The starting design was a 71-residue minibinder that laid two helices across strands, a loop and a helix of its target, the endoribonuclease YbeY from Pseudomonadota.

Target sequence: MTAISLSVQYATHMPHLPTKQQLKRWVRAAVRVETEVAIRIVDAEEGRALNSAYRGKDYATNVLTFPLTEEPHLMGDIIICAPVVESEAHAQNKSLEAHYAHLTVHGILHLHGYDHETEPQAELMEALEVTILQKLGYPNPYLFTQDA

Starting binder sequence: MSLRAIIERYFRRLRAVYEFYQRLLRAVEADSSLDEEEKEGKRRVSFIVFLALVGQSTKYFIDDVAEYRAQ

Backbone model:
């Protein structure tokens, strides 16, 4: 079992947030090396401020990752913007839990150096995400489903 | 987790945050597509990101201490 250290901060009043236990389960499934990660779930105001500062974009994004260190001991911060996640889950007809799980796994893979800037990189990362999520019991997030 | 381990983790995180900030600054200087005014703006933004990450690390530390004291 790969060692993990997880800290969680809830910086939003939105309901239906994932529990620390759910987040730990998702993180554990996605890590490949010893990892220290802090996950902060934020409102749109803080999400916009961080995305503007880090990426130069004037909007809140679903997930931001800050890879503080590299292998062999990974340390990083993951910021998840709750209202964006909720909006996306609704628009994509996905359960909120499944969407949080996907974005958490996505963020962990980014900390491990995966990216999606090229088509082969995106295909590799998405395939790994699907594998991890299916083992967790969630559907493939890249397929549109109209019925639960 | 002992109090000593909590303090050691906090300083380890602060060092990692500072090193990350230095990587952001090096990336700004290496970007030949930016003029000096644009580089200055991005250096300022990188410092803001650094301060935000220090703040998050400090909140993390406070949470750890609170959990330690509740044991």
């Amino acid at each position: 079992m790969t060692a993990i250290s997880l800290s969680v901060q809830y910086a939003t009043h939105m309901p239906h947030l994932p529990t620390k236990q759910q987040l730990k389960r998702w993180v554990r499934a996605a890590v490949r090396v010893e990892t220290e990660v802090a996950i902060r779930i934020v409102d749109a105001e803080e999400g916009r401020a961080l995305n503007s500062a880090y990426r130069g974009k004037d909007y809140a994004t679903n997930v931001l990752t800050f890879p503080l260190t590299e292998e062999p001991h990974l340390m990083g911060d993951i910021i998840i913007c709750a209202p964006v996640v909720e909006s996306e889950a609704h628009a994509q007809n996905k359960s909120l839990e499944a969407h949080y799980a996907h974005l958490t796994v996505h963020g962990i893979l980014h900390l491990h150096g995966y990216d999606h800037e090229t088509e082969p990189q995106a295909e590799l990362m998405e395939a790994l995400e699907v594998t991890i999520l299916q083992k967790l019991g969630y559907p493939n997030p890249y397929l549109f489903t109209q019925d639960a | 987790m002992s109090l000593r381990a909590i303090i050691e983790r906090y300083f380890r995180r602060l060092r990692a945050v500072y090193e990350f900030y230095q990587r952001l600054l090096r990336a700004v200087e290496a970007d030949s597509s930016l003029d000096e005014e644009e580089k200055e703006g991005k250096r300022r933004v990188s410092f803001i990101v650094f301060l935000a990450l220090v703040g998050q690390s400090t909140k993390y530390f406070i949470d750890d201490v609170a959990e330690y004291r509740a044991q």

Helix 1 of the binder reached from the target's strand residues S5, E36 and D77 to the loop around L68. Helix 2 ran from the target's helical A53 and Y54, past F66, to S7. All structures and binding effects described here were computed with a model, and none was measured. Each variant was compared with its parent sequence, the best design up to that point.

The first variant carried L53F in helix 2, where leucine rested against the target's F66. Predicted binding was essentially unchanged, and the parent stayed. The phenylalanine also reached the target's L68 and D77, suggesting room for a ring but little reward for one.

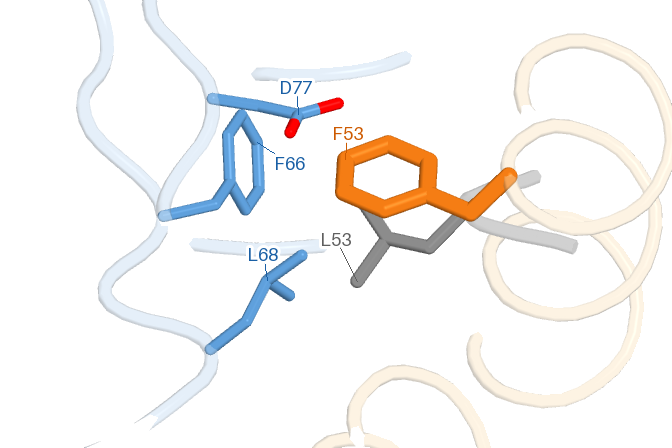
L53F is shown with the old side chain in gray, the new one in orange, and target residues F66, L68 and D77 in blue. Only one of the repeated predictions is pictured each time, with dashes for its possible hydrogen bonds; only those that persist from model to model count as bonds in the text.

In helix 1, F20I replaced a ring nestled among the target's Y54, F66, P67 and L68. The variant scored about level with the parent and was not kept. Isoleucine retained only L68, and the binder's R23 lost its backbone hydrogen bonds to the target, but new contacts from binder residues A16 and Q56 may have compensated.

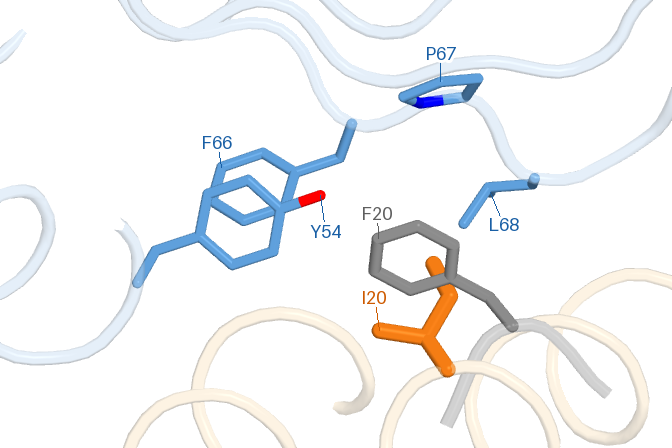
F20I is shown with target residues Y54, F66, P67 and L68.

R12K altered a helix 1 arginine that formed a salt bridge with the target's E36 and leaned on M75. It made no appreciable difference to predicted binding. Lysine preserved both interactions, so either long, positive side chain seemed to serve.

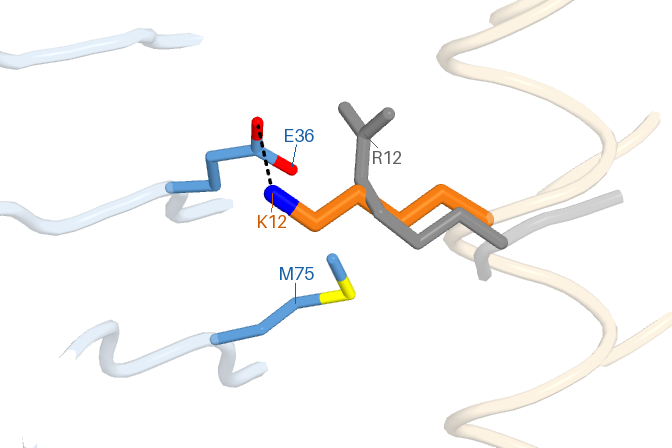
R12K is shown beside the target's E36 and M75.

The next variant combined R12E, at that same salt bridge, with F20H, at the ring beside the target's Y54 and F66. It was predicted to bind worse, and the model could not place the binder reliably. Glutamate may have repelled the target's E36, and histidine may have been too polar for its surroundings, but their effects could not be separated.

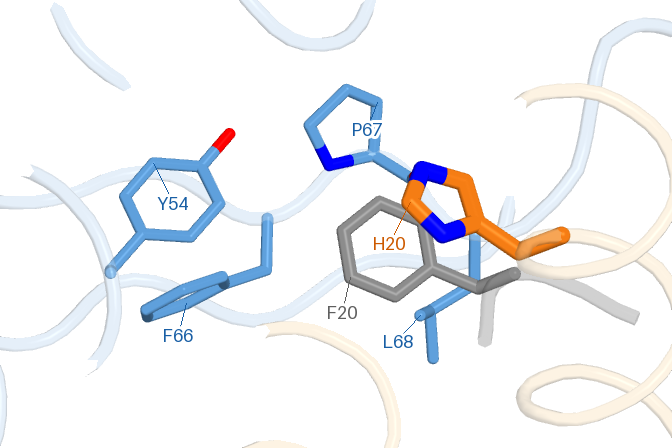
F20H is shown with target residues Y54, F66, P67 and L68.

On helix 2, K59Q and Y60R were made together. The lysine had been near the target's R40, and the tyrosine had lain against S7. Predicted binding stayed about the same, so neither mutation was adopted. Glutamine now touched the target's Q9, while arginine kept S7, hydrogen-bonded to S5 and paired with E36. Either both mutations mattered little or their effects cancelled.

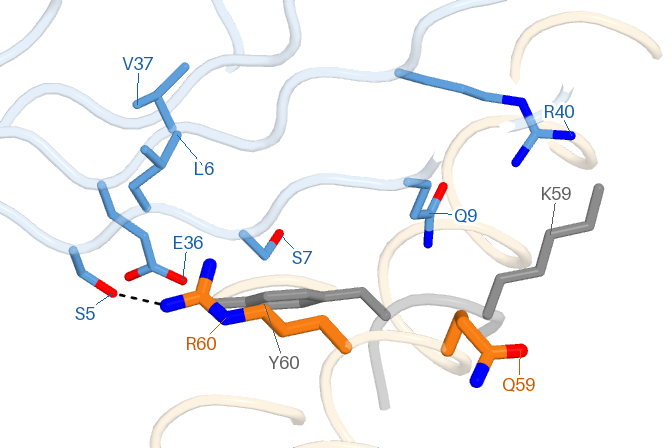
K59Q and Y60R are shown with target residues including S5, S7, Q9, E36 and R40.

R13N shortened a helix 1 side chain that touched the target's M75 and formed a salt bridge with D77. This variant was inferior by the score. No dependable bound structure emerged, though a short, neutral asparagine would presumably have given up the attraction to the aspartate.

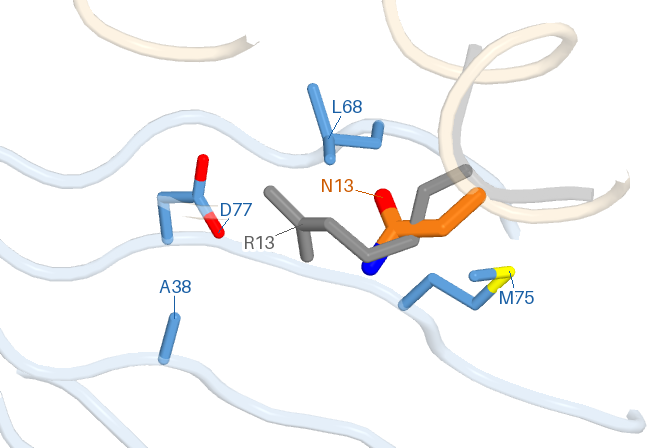
R13N is shown with the target's A38, L68, M75 and D77.

K59Q was then tried alone, again replacing the lysine near the target's R40. Predicted binding was greatly improved, and this variant became the parent sequence. Glutamine settled against the target's Q9, and the binder's Y60 gained contact with V8. The likely explanation was relief of repulsion between positive charges. The comparison also implied that Y60R had offset this benefit earlier, despite its attractive-looking polar contacts.

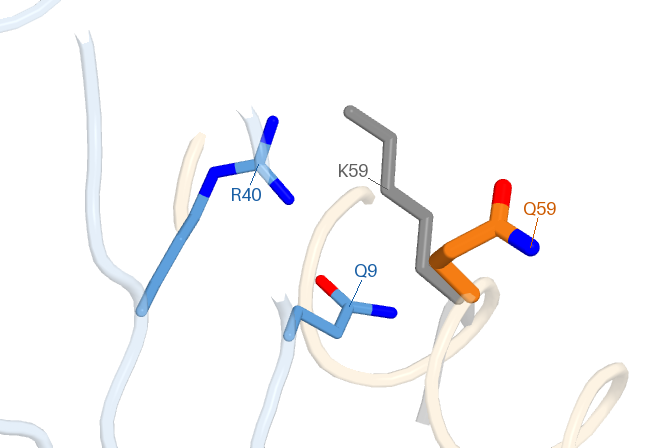
K59Q is shown with target residues Q9 and R40.

On this new parent, F20Y added a hydroxyl to the ring lying among the target's Y54, F66, P67 and L68. The result was expected to be a weaker binder. Tyrosine hydrogen-bonded to Y54, but the binder's V49 lost the target's A53, and its Y60 lost V8. Accommodating a polar tip in this mostly hydrophobic patch may have shifted the binder.

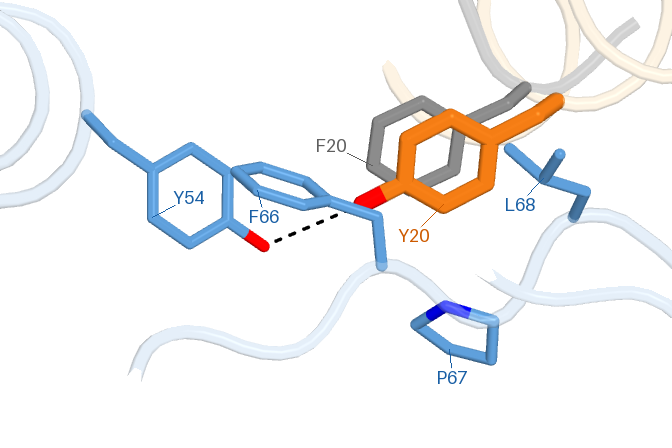
F20Y is shown among the target's Y54, F66, P67 and L68.

R13S and Q59Y together changed the arginine paired with the target's D77 and the glutamine resting on its Q9. Predicted binding was sharply reduced. Serine still touched the target's M75 and tyrosine still touched Q9, but the salt bridge was gone. Its loss was a plausible cause, consistent with R13N, although the tyrosine could also have contributed.

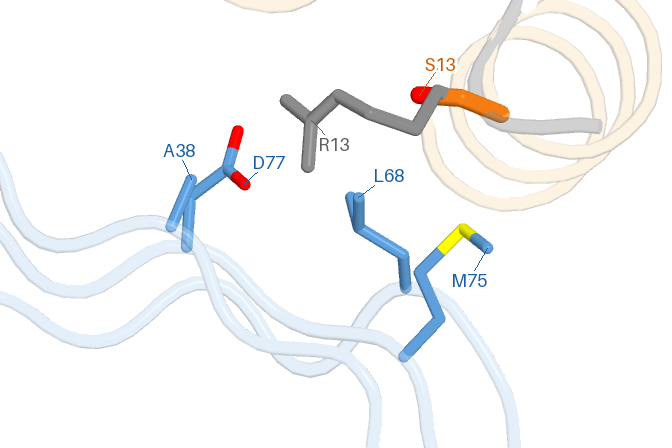
R13S is shown with target residues A38, L68, M75 and D77.

R9K and R23W came next, both in helix 1. R9 had hydrogen-bonded to the target's S5, while R23 had bonded to the backbone of P67 and L68 and formed a salt bridge with E70. The pair was far inferior by the score. Lysine maintained the bond to S5, whereas tryptophan found no lasting contact, which made R23W the likelier cause without proving it.

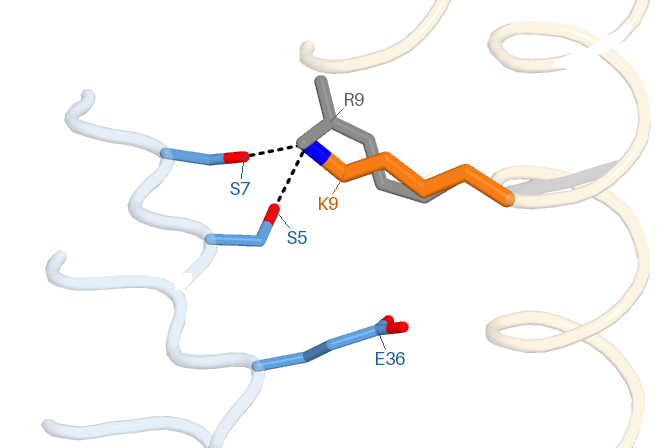
R9K is shown near the target's S5, S7 and E36.

F20W put a larger ring in place of the phenylalanine that met the target's Y54, F66, P67 and L68. It was predicted to bind worse. Tryptophan lost P67, the binder's R23 lost its hydrogen bond to that residue, and the binder's V49 came away from F66. The extra bulk probably disturbed neighboring contacts.

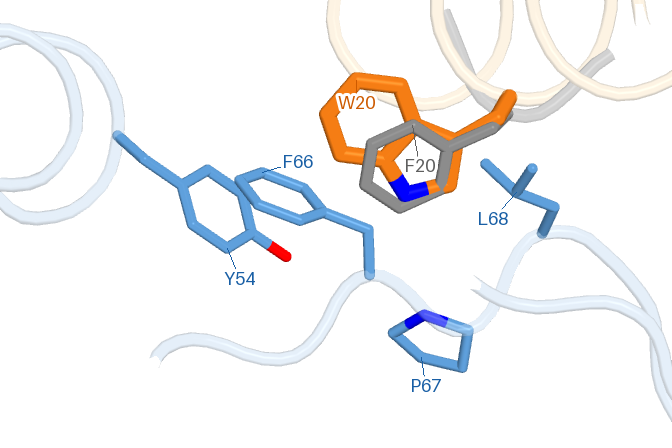
F20W is shown with target residues Y54, F66, P67 and L68.

L24A and L53A trimmed a leucine on each helix. L24 had only grazed the target's Y54, while L53 had lain against F66 and D77. This variant was expected to be a much weaker binder, and its position on the target was uncertain. Lost hydrophobic packing, at the interface or between the binder's own helices, could have been responsible, but neither mutation was tested alone.

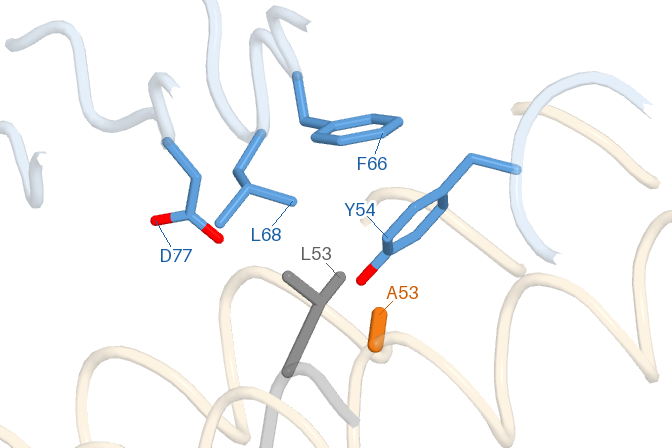
L53A is shown with the target's Y54, F66, L68 and D77.

Q56L exchanged a helix 2 glutamine, which lay against the target's R40, for a hydrophobic residue. Predicted binding was reduced. Leucine still met R40, and the only contact lost was between the binder's Y60 and the target's V8, leaving the cause unclear.

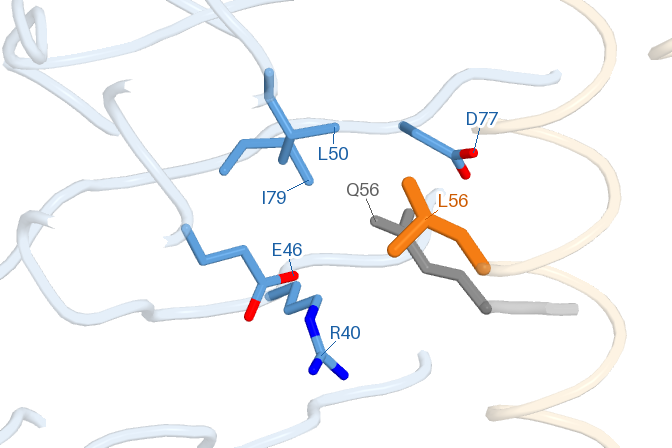
Q56L is shown with target residues R40, E46, L50, D77 and I79.

R23A was paired with A52V. The arginine had held the target's P67, L68 and E70, and the helix 2 alanine had just brushed L50. By the score, the variant was inferior to its parent. A23 made no persistent contact, V52 only skimmed the target's R40 and E46, and the binder's F20 and V49 lost P67 and Y54, respectively. Releasing the loop may have outweighed contacts gained elsewhere, though valine's share was unknown.

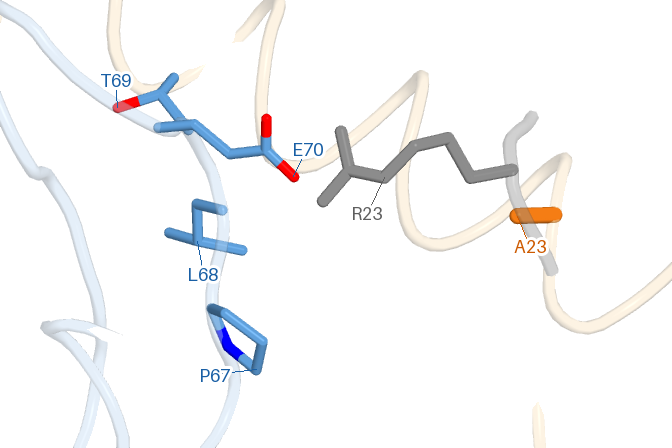
R23A is shown beside the target's P67, L68, T69 and E70.

Y60W enlarged the helix 2 aromatic that lay over the target's S7, V8, Q9 and A38. It was predicted to bind far better and joined K59Q in the parent sequence. Tryptophan spread across the target's S5, L6, S7, E36, V37 and A38, and the binder's Q56 gained a backbone hydrogen bond with Q9, although its R9 let go of S5. The broad, flat indole probably covered these strands more fully than tyrosine had.

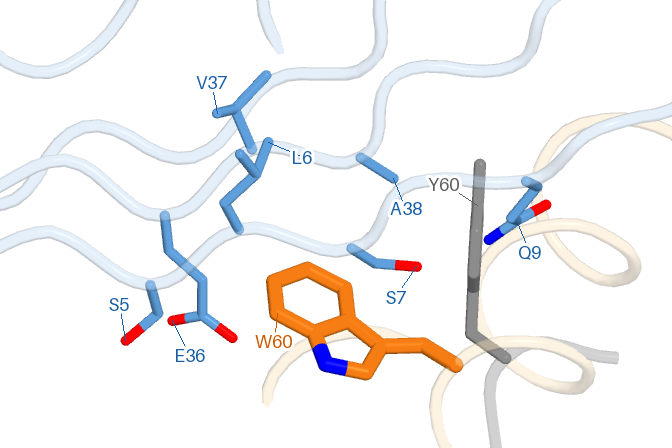
Y60W is shown with target residues S5, L6, S7, Q9, E36, V37 and A38.

R9G removed a helix 1 side chain that by now only leaned on the target's E36. Predicted binding was about the same, and the parent kept its arginine. Glycine had no stable contact with the target, suggesting that this position contributed little in this background.

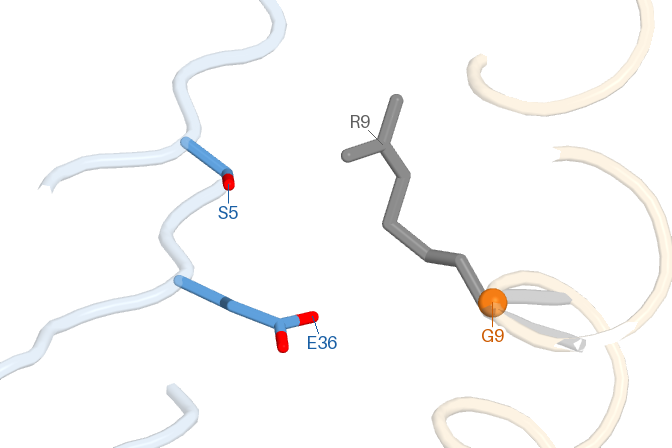
R9G is shown with the target's S5 and E36.

A52I introduced a branched side chain where alanine had lightly touched the target's L50. The variant was predicted to bind much worse. Isoleucine pressed against L50, but the binder's I48 lost the target's A53. Bulk here may have wedged the helix away, a reading also compatible with the variant containing A52V.

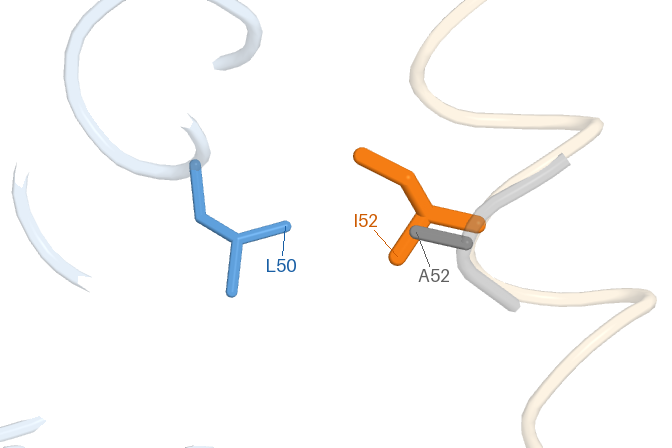
A52I is shown next to target residue L50.

Farther along helix 2, D63L replaced an aspartate at the fringe of the target's V8. Predicted binding fell. Leucine made only glancing contact with the target's S7, V8 and Q9, so the contacts offered no clear explanation.

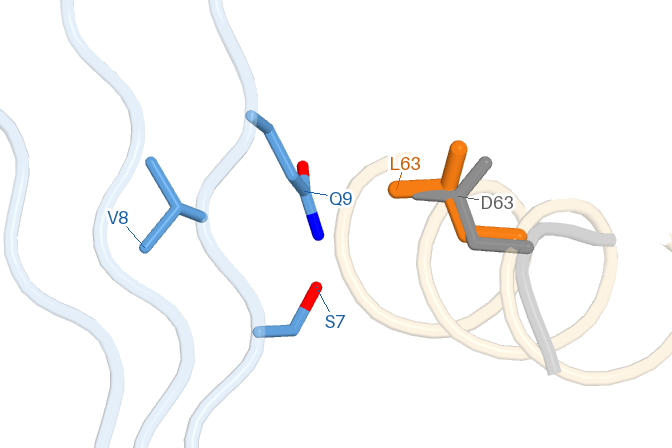
D63L is shown with the target's S7, V8 and Q9.

S46Y and Q56I were combined on helix 2. Serine had lacked a consistent partner, while glutamine had touched the target's R40 and D77 and made a backbone hydrogen bond with Q9. The variant was superior by the score, and both mutations were kept. Isoleucine preserved those contacts, and tyrosine just reached the target's A53 and Y54. On helix 1, R13 added a salt bridge to the target's E36, and both R13 and A16 gained contact with M75. The binder may have seated itself more snugly, but neither mutation could be credited alone.

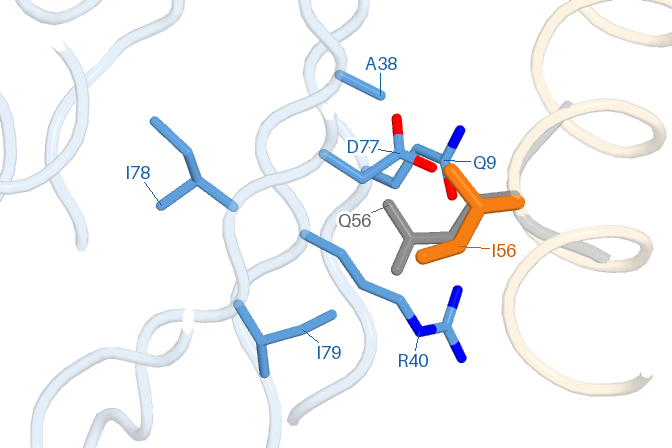
Q56I is shown with target residues Q9, A38, R40, D77, I78 and I79.

That variant, carrying S46Y, Q56I, K59Q and Y60W, was the best overall and was predicted to bind far better than the starting design, with a confidently modelled interface.

Final binder sequence: MSLRAIIERYFRRLRAVYEFYQRLLRAVEADSSLDEEEKEGKRRVYFIVFLALVGISTQWFIDDVAEYRAQ

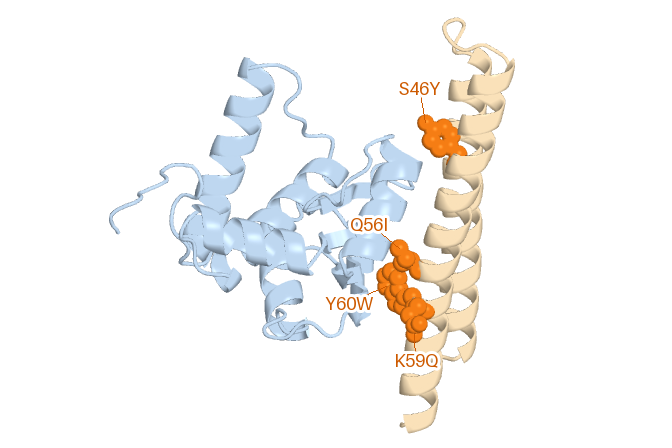
The whole final complex is shown with the target in pale blue, the binder in pale orange, and side chains that differ from the start as orange spheres.

Taken together, the predictions most clearly favored neutral glutamine over lysine at binder position 59, near the target's R40, and tryptophan at 60, across the target's strands. They also favored tyrosine at 46 with isoleucine at 56, though only the pair was evaluated. Around the target's F66 and L68, they supported hydrophobic residues of suitable size: phenylalanine or isoleucine at binder position 20, and leucine or phenylalanine at 53.

On helix 1, the predictions favored keeping positive residues opposite the target's acids, with arginine or lysine at 12 for E36 and arginine at 13 for D77. Arginine at 23 appeared to hold the backbone of the target's P67 and L68, although that evidence came from paired mutations, while position 9 seemed dispensable once W60 was present. The changes to avoid, by these predictions, were short neutral residues at 13, tyrosine or tryptophan at 20, bulk at 52, leucine at 56 or 63, and arginine at 60.